A nanobody against a TIGR01440 family protein from Fibrobacter

Target sequence: MAGITYEIDDKNVVEQIRNDAMNAAKELVEKAHLTAGQIVVIGCSTSSTLGNDIGSHSVPEVGKAIFEGLSSVFKPLGINIAAQCCEHLNRAIIVEHAAVPNAEIVNVVPQPKAGGSFATACYSAFEHPVAIEHIKADAGLDIGGTLIGMHLKEVAVPVHMQLTHIGKAILIAARTRPKFIGGERAHYDESLKDGYPKF

Starting nanobody, numbered sequentially along its chain: EVQLVESGGGLVQPGRSLTLSCAASGFDAEIFYVGWYRQAPGKQRELVAAIRFKRIYYADSVKGRFTISRDNAKNSIYLQMNSLRPEDTALYYCARASLAYITRYDVWGQGTQVTVSS

Modelled complex:
């Protein structure tokens, strides 16, 4: 039963999910050492937060609550959310244009049934939303097993999170580090071994 | 509007204790470095202690005597100052780090005077 949109009556469940999202963002900022200007890709199944299969019960109120929880942390820190749409839109990215001023814009507007409730909430809330096909995000949160790896910089590194779920959805977190490149004679900058430069 | 309001300063005898409070409003004090600077007469302002999430910094001159803490429910930062010495006499400021430069602070309180004298 795919593509069903639901309204949820339990305000306590929605508030708990909002708080879970806020706490996930706080933990990611701390553990991934996120700084202003960086991009975090978010894959989110609202149906999974209520214990349903991915895409089976899209819930707009939950999508909005997750966006509000994440944004309450990322926005004051100048960190950009990149929302991954569902596979029906080839996992296109919804992001503020200012975060990707040189990206090639594509034409799609996410909907709860085609894009997902989280991406729809982001599109509605962003000042200048754009859709793009690809992004190389600095870090990511996968809420409900949506598979965010196609949009992470190399090299993605797992982040061990104390928070393991948002609602009932499994939470997986990633950071990134610079890729080592070269061959037998390569020399490396030790300061880039496990992070990015601070200029 | 982002604001920091200090309280708790005063006149104390050497060896005694004070607790400074900093009430933050308009932002979440957990996710920024928020800390205490002090400025003694004729001296440069120096960082005393700072906290972000669970990371804490202390200046060497106050390690073991001062403790910084945060109450997330009250969005407030505290500096417990024990074993006070005359050289701790200063105007103490609560401050929040800049997003652009983590070694710079862009929001400041008005300051609260701590005077340690016999």
């Amino acid at each position: 039963m795919a593509g069903i949109t639901y309204e949820i009556d339990d305000k306590n469940v929605v508030e708990q999910i909002r708080n879970d999202a806020m706490n996930a963002a706080k933990e990611l900022v701390e553990k991934a050492h996120l700084t202003a200007g960086q991009i975090v890709v978010i894959g989110c199944s609202t149906s999974s937060t209520l214990g349903n299969d991915i895409g089976s019960h899209s819930v707009p109120e939950v999508g909005k609550a997750i966006f509000e929880g994440l944004s309450s942390v990322f926005k004051p820190l100048g960190i950009n959310i990149a929302a991954q749409c569902c596979e029906h839109l080839n996992r296109a990215i919804i992001v503020e244009h200012a975060a990707v001023p040189n990206a090639e814009i594509v034409n799609v507007v996410p909907q709860p049934k085609a894009g997902g409730s989280f991406a729809t909430a982001c599109y509605s809330a962003f000042e200048h939303p754009v859709a793009i096909e690809h992004i190389k995000a600095d870090a990511g949160l996968d809420i409900g097993g949506t598979l965010i790896g196609m949009h992470l910089k190399e090299v993605a590194v797992p982040v061990h999170m104390q928070l393991t779920h948002i609602g009932k959805a499994i939470l997986i977190a990633a950071r990134t580090r610079p890729k080592f490149i070269g061959g037998e004679r390569a020399h490396y900058d030790e300061s880039l071994k496990d992070g990015y430069p601070k200029f | 509007e982002v604001q920091l309001v200090e309280s708790g300063g005063g006149l104390v005898q050497p060896g005694r204790s004070l607790t400074l409070s900093c009430a933050a409003s308009g932002f979440d004090a957990e996710i920024f470095y928020v800390g205490w600077y002090r400025q003694a007469p004729g001296k440069q302002r120096e960082l005393v202690a700072a906290i972000r999430f669970k990371r804490i910094y202390y200046a060497d001159s106050v390690k073991g005597r001062f403790t910084i803490s945060r109450d997330n429910a009250k969005n407030s930062i505290y500096l417990q100052m024990n074993s006070l010495r005359p050289e701790d006499t200063a105007l103490y400021y609560c401050a929040r780090a800049s997003l652009a430069y983590i070694t710079r602070y862009d929001v400041w309180g008005q300051g609260t005077q701590v005077t340690v004298s016999s």

All structures and changes in binding described here were predicted by computation, and none was checked by experiment.

1. L99P, in the binder's CDR3, was predicted to boost binding over the starting design and became the running best. Leucine and proline both rested against target L77, so the contacts did not explain the gain. Proline restricts the backbone and may have steadied the loop while preserving that nonpolar contact.

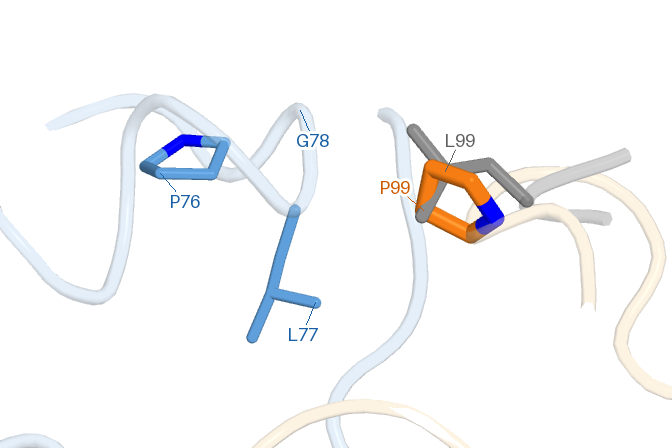
L99P beside target P76, L77 and G78, with the old side chain in gray, the new one in orange and target residues in blue. Each close-up shows one of several predicted models, with close polar atoms joined by dashes; a bond that most other predictions lack is treated as absent in the text.

2. With F32L in CDR1 and F53Y in CDR2, predicted affinity fell far below that of the running best. Binder F32 had covered target P76 and L77, and binder F53 had lain against target K26, V29 and E30. The nanobody now sat elsewhere: L32 met target P60 and K64, while Y53 met target K64, F67, A121, S124 and A125 and hydrogen-bonded to E68. These new contacts apparently could not replace the old ones, and both swaps were dropped.

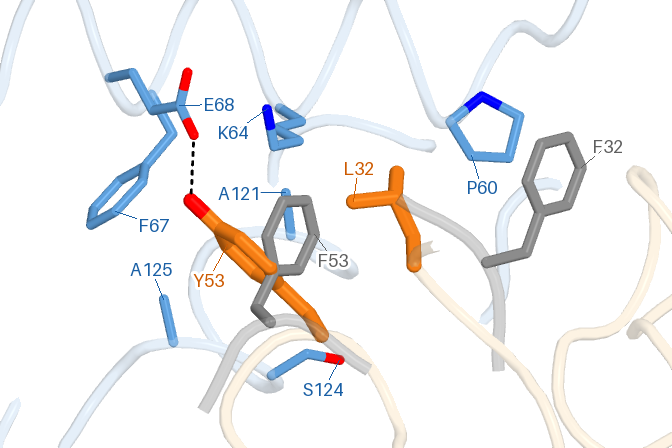
F53Y and F32L with target P60, K64, F67, E68, A121, S124 and A125, the old binder superimposed on the new pose.

3. The CDR3 swaps P99Y and T103D gave a large predicted loss and were discarded. Binder P99 had touched target L77, whereas T103 had no consistent partner, and the new design could not be placed reliably on the target. A bulky ring in place of proline may have disturbed the loop, though the added charge could also have contributed.

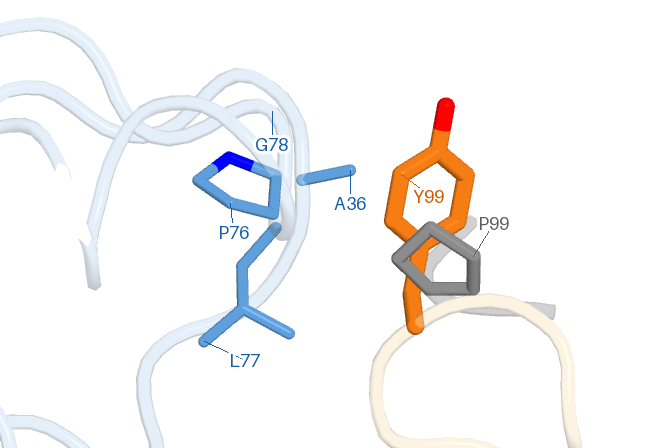
P99Y near target A36, P76, L77 and G78.

4. After D28R in CDR1, predicted binding was much weaker, and the running best stood. The aspartate had formed a salt bridge with target K26; with arginine, no dependable binding geometry emerged. A positive side chain beside that lysine probably turned attraction into repulsion.

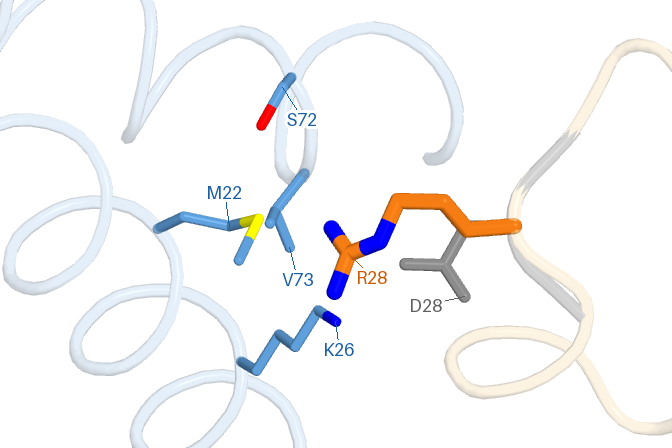
D28R overlaid on the earlier pose, with target M22, K26, S72 and V73.

5. A100S in CDR3 left predicted affinity about level and was not kept. Alanine and serine each only grazed target A36, suggesting that an extra hydroxyl had little to engage at this edge of the interface.

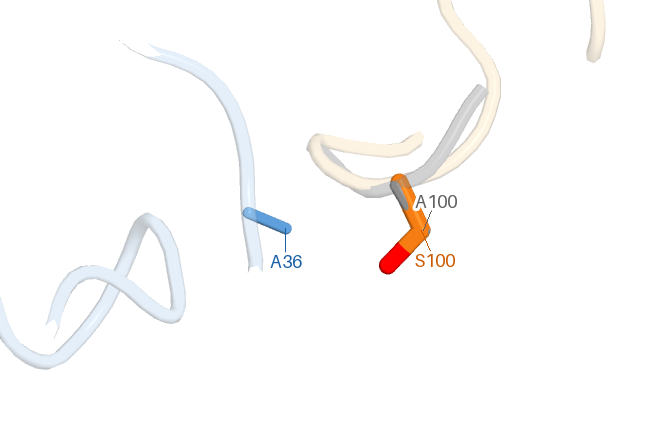
A100S next to target A36.

6. Combining F32M, F53Y and P99M, one swap in each CDR, sharply decreased predicted affinity, and none was retained. Binder F32 and P99 had shared target L77, and binder F53 had covered the helical residues K26, V29 and E30 of the target. The new design's placement was uncertain. Flexible methionines may have fitted less well than the rings they replaced, but their effect could not be separated from the tyrosine's.

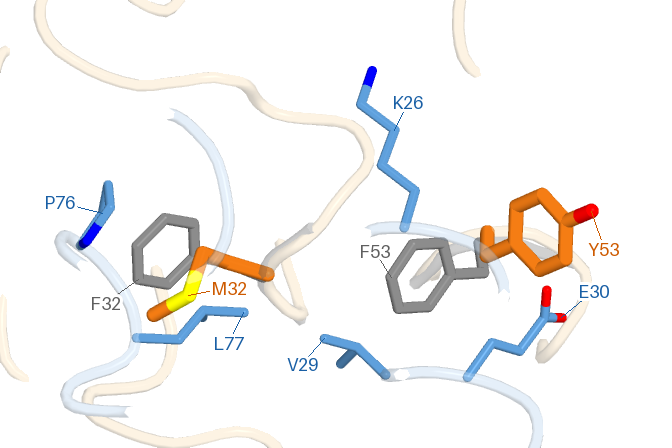
F53Y and F32M overlaid on the earlier pose, with target K26, V29, E30, P76 and L77.

7. F32V in CDR1 with A100Q in CDR3 was predicted to diminish binding greatly, leaving the running best unchanged. No trustworthy complex was obtained. Valine may have been too short to reach target P76 and L77 as phenylalanine had, or glutamine too large where alanine had brushed target A36.

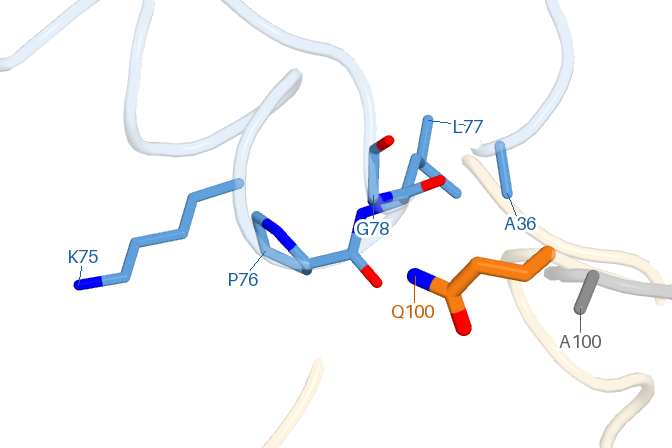
A100Q overlaid on the earlier pose, with target A36, K75, P76, L77 and G78.

8. The neighbouring CDR2 swaps R52W and F53Y brought a steep predicted loss and were set aside. Binder R52 had lightly touched target V29, L34 and L77, next to the patch under F53, and the altered loop left the binding mode unresolved. Tryptophan may have crowded this spot. Every design with F53Y had also fared badly, although that swap never appeared alone.

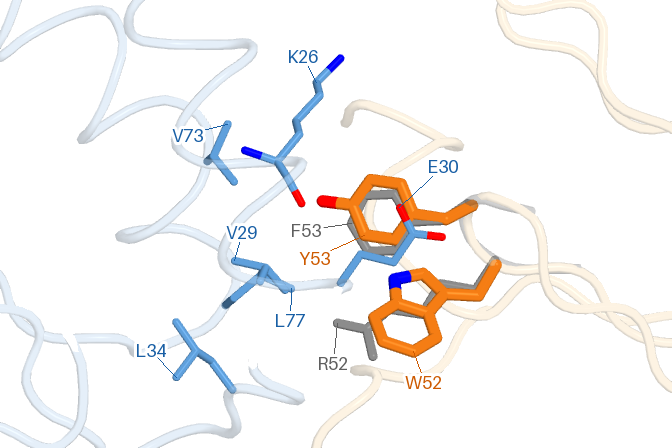
F53Y and R52W overlaid on the earlier pose, with target K26, V29, E30, L34, V73 and L77.

9. With R55S in CDR2 and A97S and Y101D in CDR3, predicted affinity rose, and all three joined P99 in the running best. Binder R55 had skimmed target E30 and H33, whereas serine made no lasting contact. Position 97 had no steady partner in either form. Binder D101, unlike the tyrosine, came just within reach of target K198. Attraction between these opposite charges may have helped, but such faint contacts could not assign the gain to any one swap.

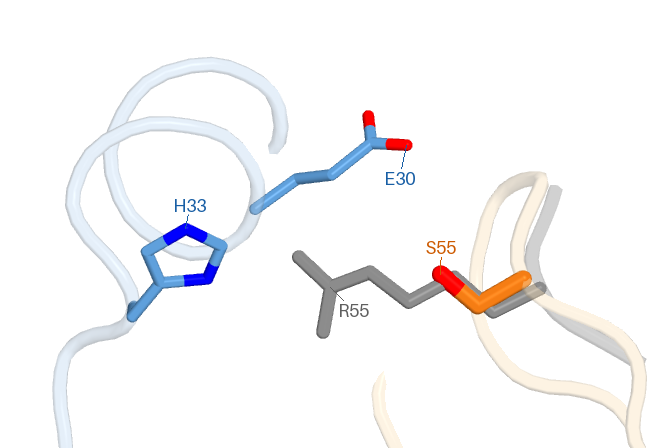
R55S beside target E30 and H33.

10. K54E in CDR2, together with S97A and P99G in CDR3, made predicted binding weaker than in the new running best, which was retained. Binder K54 had made a backbone hydrogen bond to target E30, a residue the glutamate only brushed. Glycine gave up the proline's contact with target L77. Like-charge repulsion and a looser CDR3 were both plausible causes, and the reversal at 97 may also have mattered.

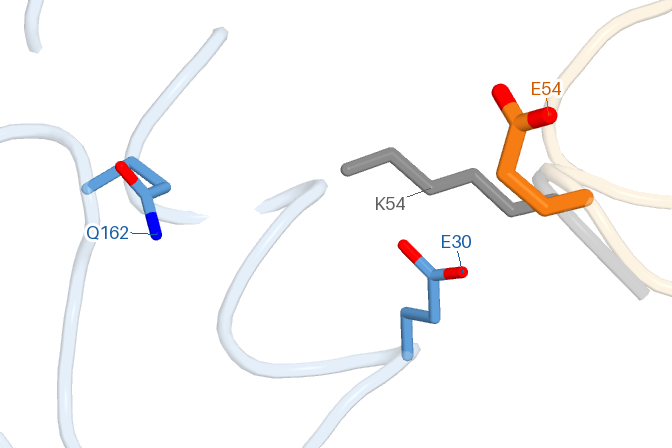
K54E with target E30 and Q162.

11. E30S and F32Y in CDR1, plus F53N in CDR2, lowered predicted affinity steeply and were not carried forward. These swaps removed the binder's E30 carboxylate, which had paired with target K26, and made both phenylalanine positions more polar. The design had no reliable pose, perhaps because charge pairing and hydrophobic packing were disturbed together.

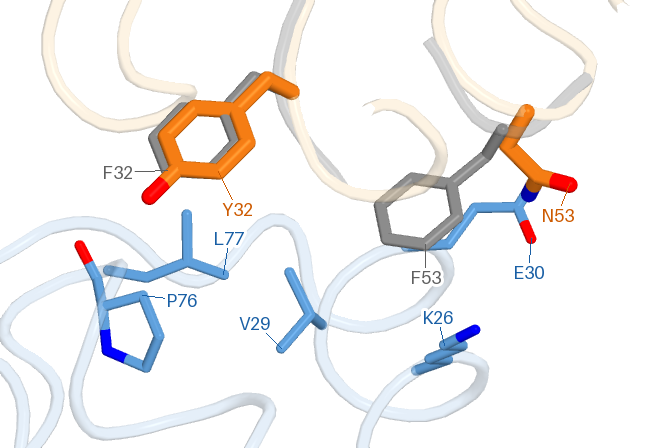
F53N and F32Y overlaid on the earlier pose, with target K26, V29, E30, P76 and L77.

12. The CDR1 swaps I31L and F32Y produced a predicted loss, so the running best held. Leucine kept the isoleucine's contacts with target K26, V73 and L77. Tyrosine stayed on target L77 but no longer covered P76. Its hydroxyl may have shifted the ring, although a subtler misfit of leucine could not be excluded.

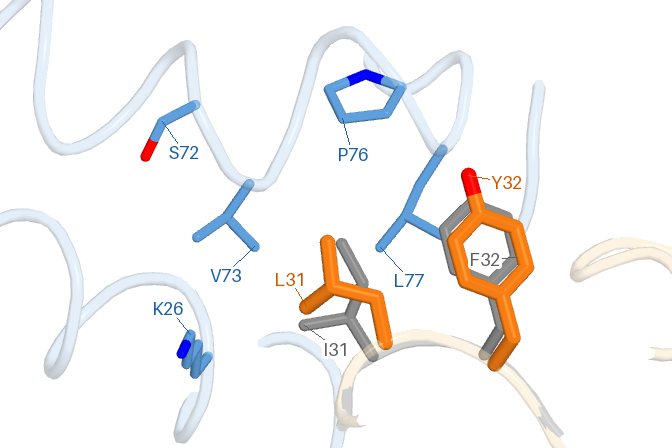
I31L and F32Y among target K26, S72, V73, P76 and L77.

13. R52K in CDR2 was predicted to diminish binding severely and was rejected. Arginine had made only glancing contact with target V29 and L77, and lysine held no steady contact, a difference too small to explain the result. Since both are positive, arginine's shape or hydrogen bonding may have mattered, perhaps in supporting the binder's own loops.

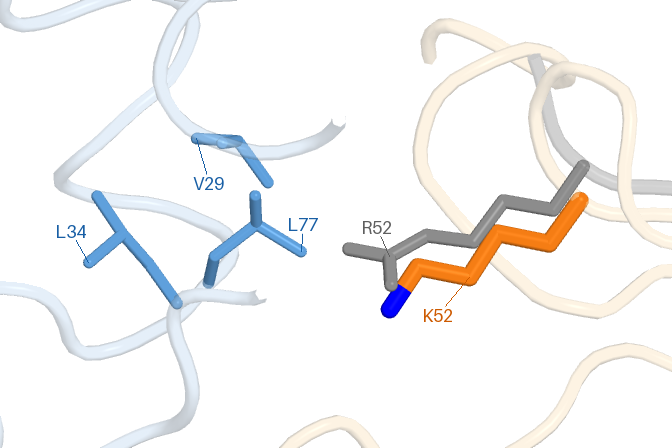
R52K near target V29, L34 and L77.

14. When I31T and F32L in CDR1 were combined with R52G in CDR2, predicted affinity decreased greatly, and the swaps were dropped. Binder I31 and F32 had together covered target K26, V73, P76 and L77, with R52 at the margin. The smaller replacements yielded no credible docking, possibly through loss of both nonpolar surface and loop support.

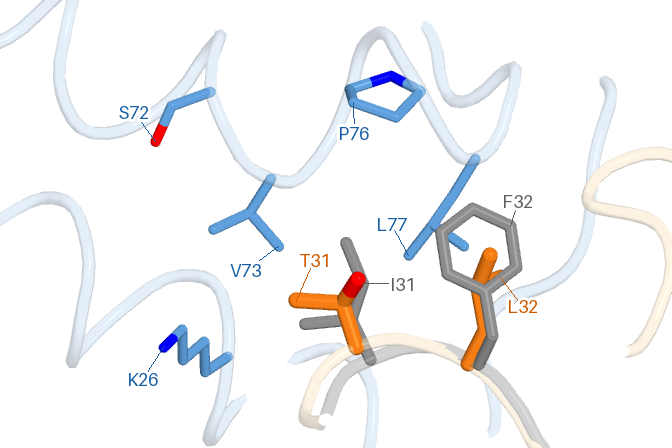
I31T and F32L overlaid on the earlier pose, with target K26, S72, V73, P76 and L77.

15. For E30D in CDR1 with P99L and T103Y in CDR3, predicted binding was far weaker, and the running best stayed in place. Binder D30 kept the salt bridge to target K26 and also leaned against it, while L99 still met target L77. Position 103 lost its faint contact with target K198, against which binder D101 now settled, and binder F32 slipped off target P76. That slip and the removal of proline, which had been favored over leucine in design 1, may both have contributed.

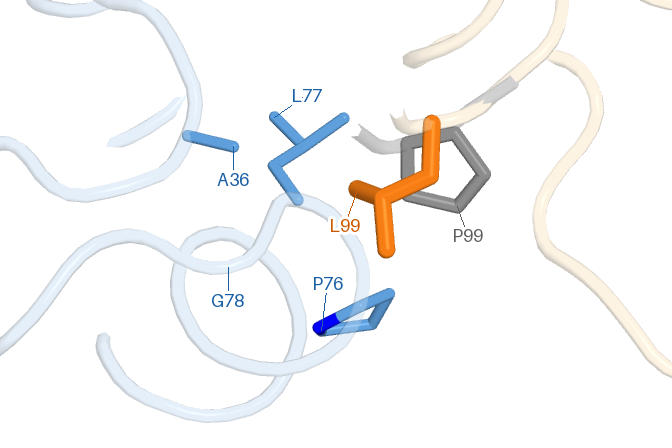
P99L beside target A36, P76, L77 and G78.

16. D28W in CDR1 and T103S in CDR3 increased predicted affinity, making this design the running best. In place of the aspartate's salt bridge to target K26, tryptophan lay against target M22, K26 and S72 and hydrogen-bonded to S72. Serine lost the threonine's marginal contact with target K198. The broad indole ring suits methionine and the hydrocarbon stem of lysine, so it seemed the likelier source of the gain, though neither swap was tested alone. The salt bridge at 28 was evidently dispensable in this design, which fitted repulsion as the explanation for D28R.

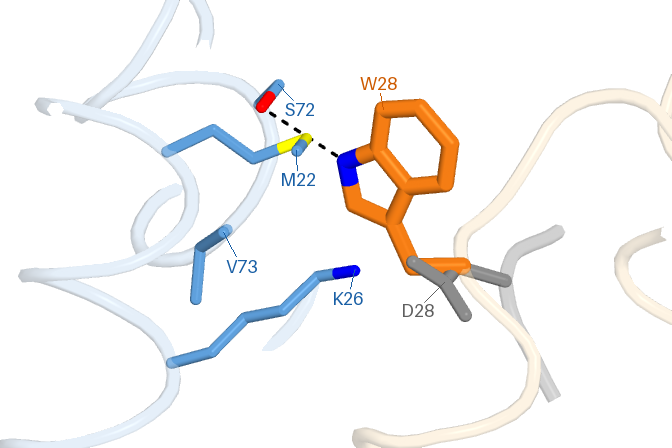
D28W among target M22, K26, S72 and V73.

Design 16 was the best overall. It carried D28W, R55S, A97S, L99P, Y101D and T103S, its interface was modelled with confidence, and its predicted binding was far stronger than that of the starting nanobody.

Final sequence: EVQLVESGGGLVQPGRSLTLSCAASGFWAEIFYVGWYRQAPGKQRELVAAIRFKSIYYADSVKGRFTISRDNAKNSIYLQMNSLRPEDTALYYCARSSPADISRYDVWGQGTQVTVSS

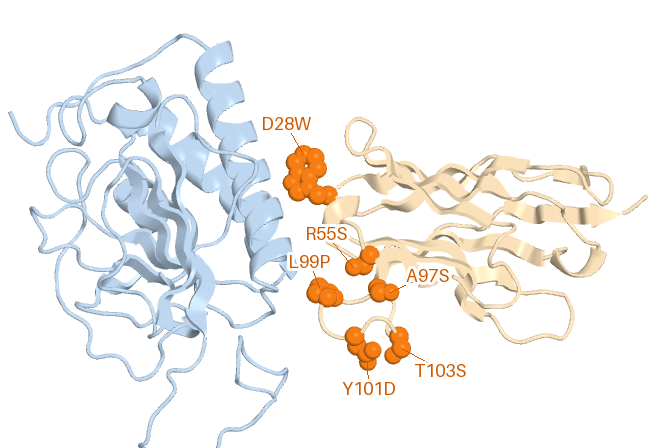
The whole final complex, with the target in pale blue, the binder in pale orange and side chains that differ from the start as orange spheres.

The predictions favored a largely hydrophobic binder surface over the target's helical residues M22, K26, V29, E30, S72, V73, P76 and L77. CDR1 supplied most of it: tryptophan at 28 for target M22, K26 and S72, isoleucine at 31 for K26, V73 and L77, and phenylalanine at 32 for P76 and L77, with glutamate at 30 pairing with the charge of K26. In CDR2, they favored phenylalanine at 53 across target K26, V29 and E30, and arginine at 52 despite its sparse contacts. In CDR3, they favored proline at 99 against target L77.

The clearest things to avoid, each a large predicted loss on its own, were arginine at binder position 28 and lysine at 52. Every design that replaced binder F32, F53 or P99 also lost predicted affinity, always alongside other swaps, so the predictions supported keeping those rings without showing how much each one contributed.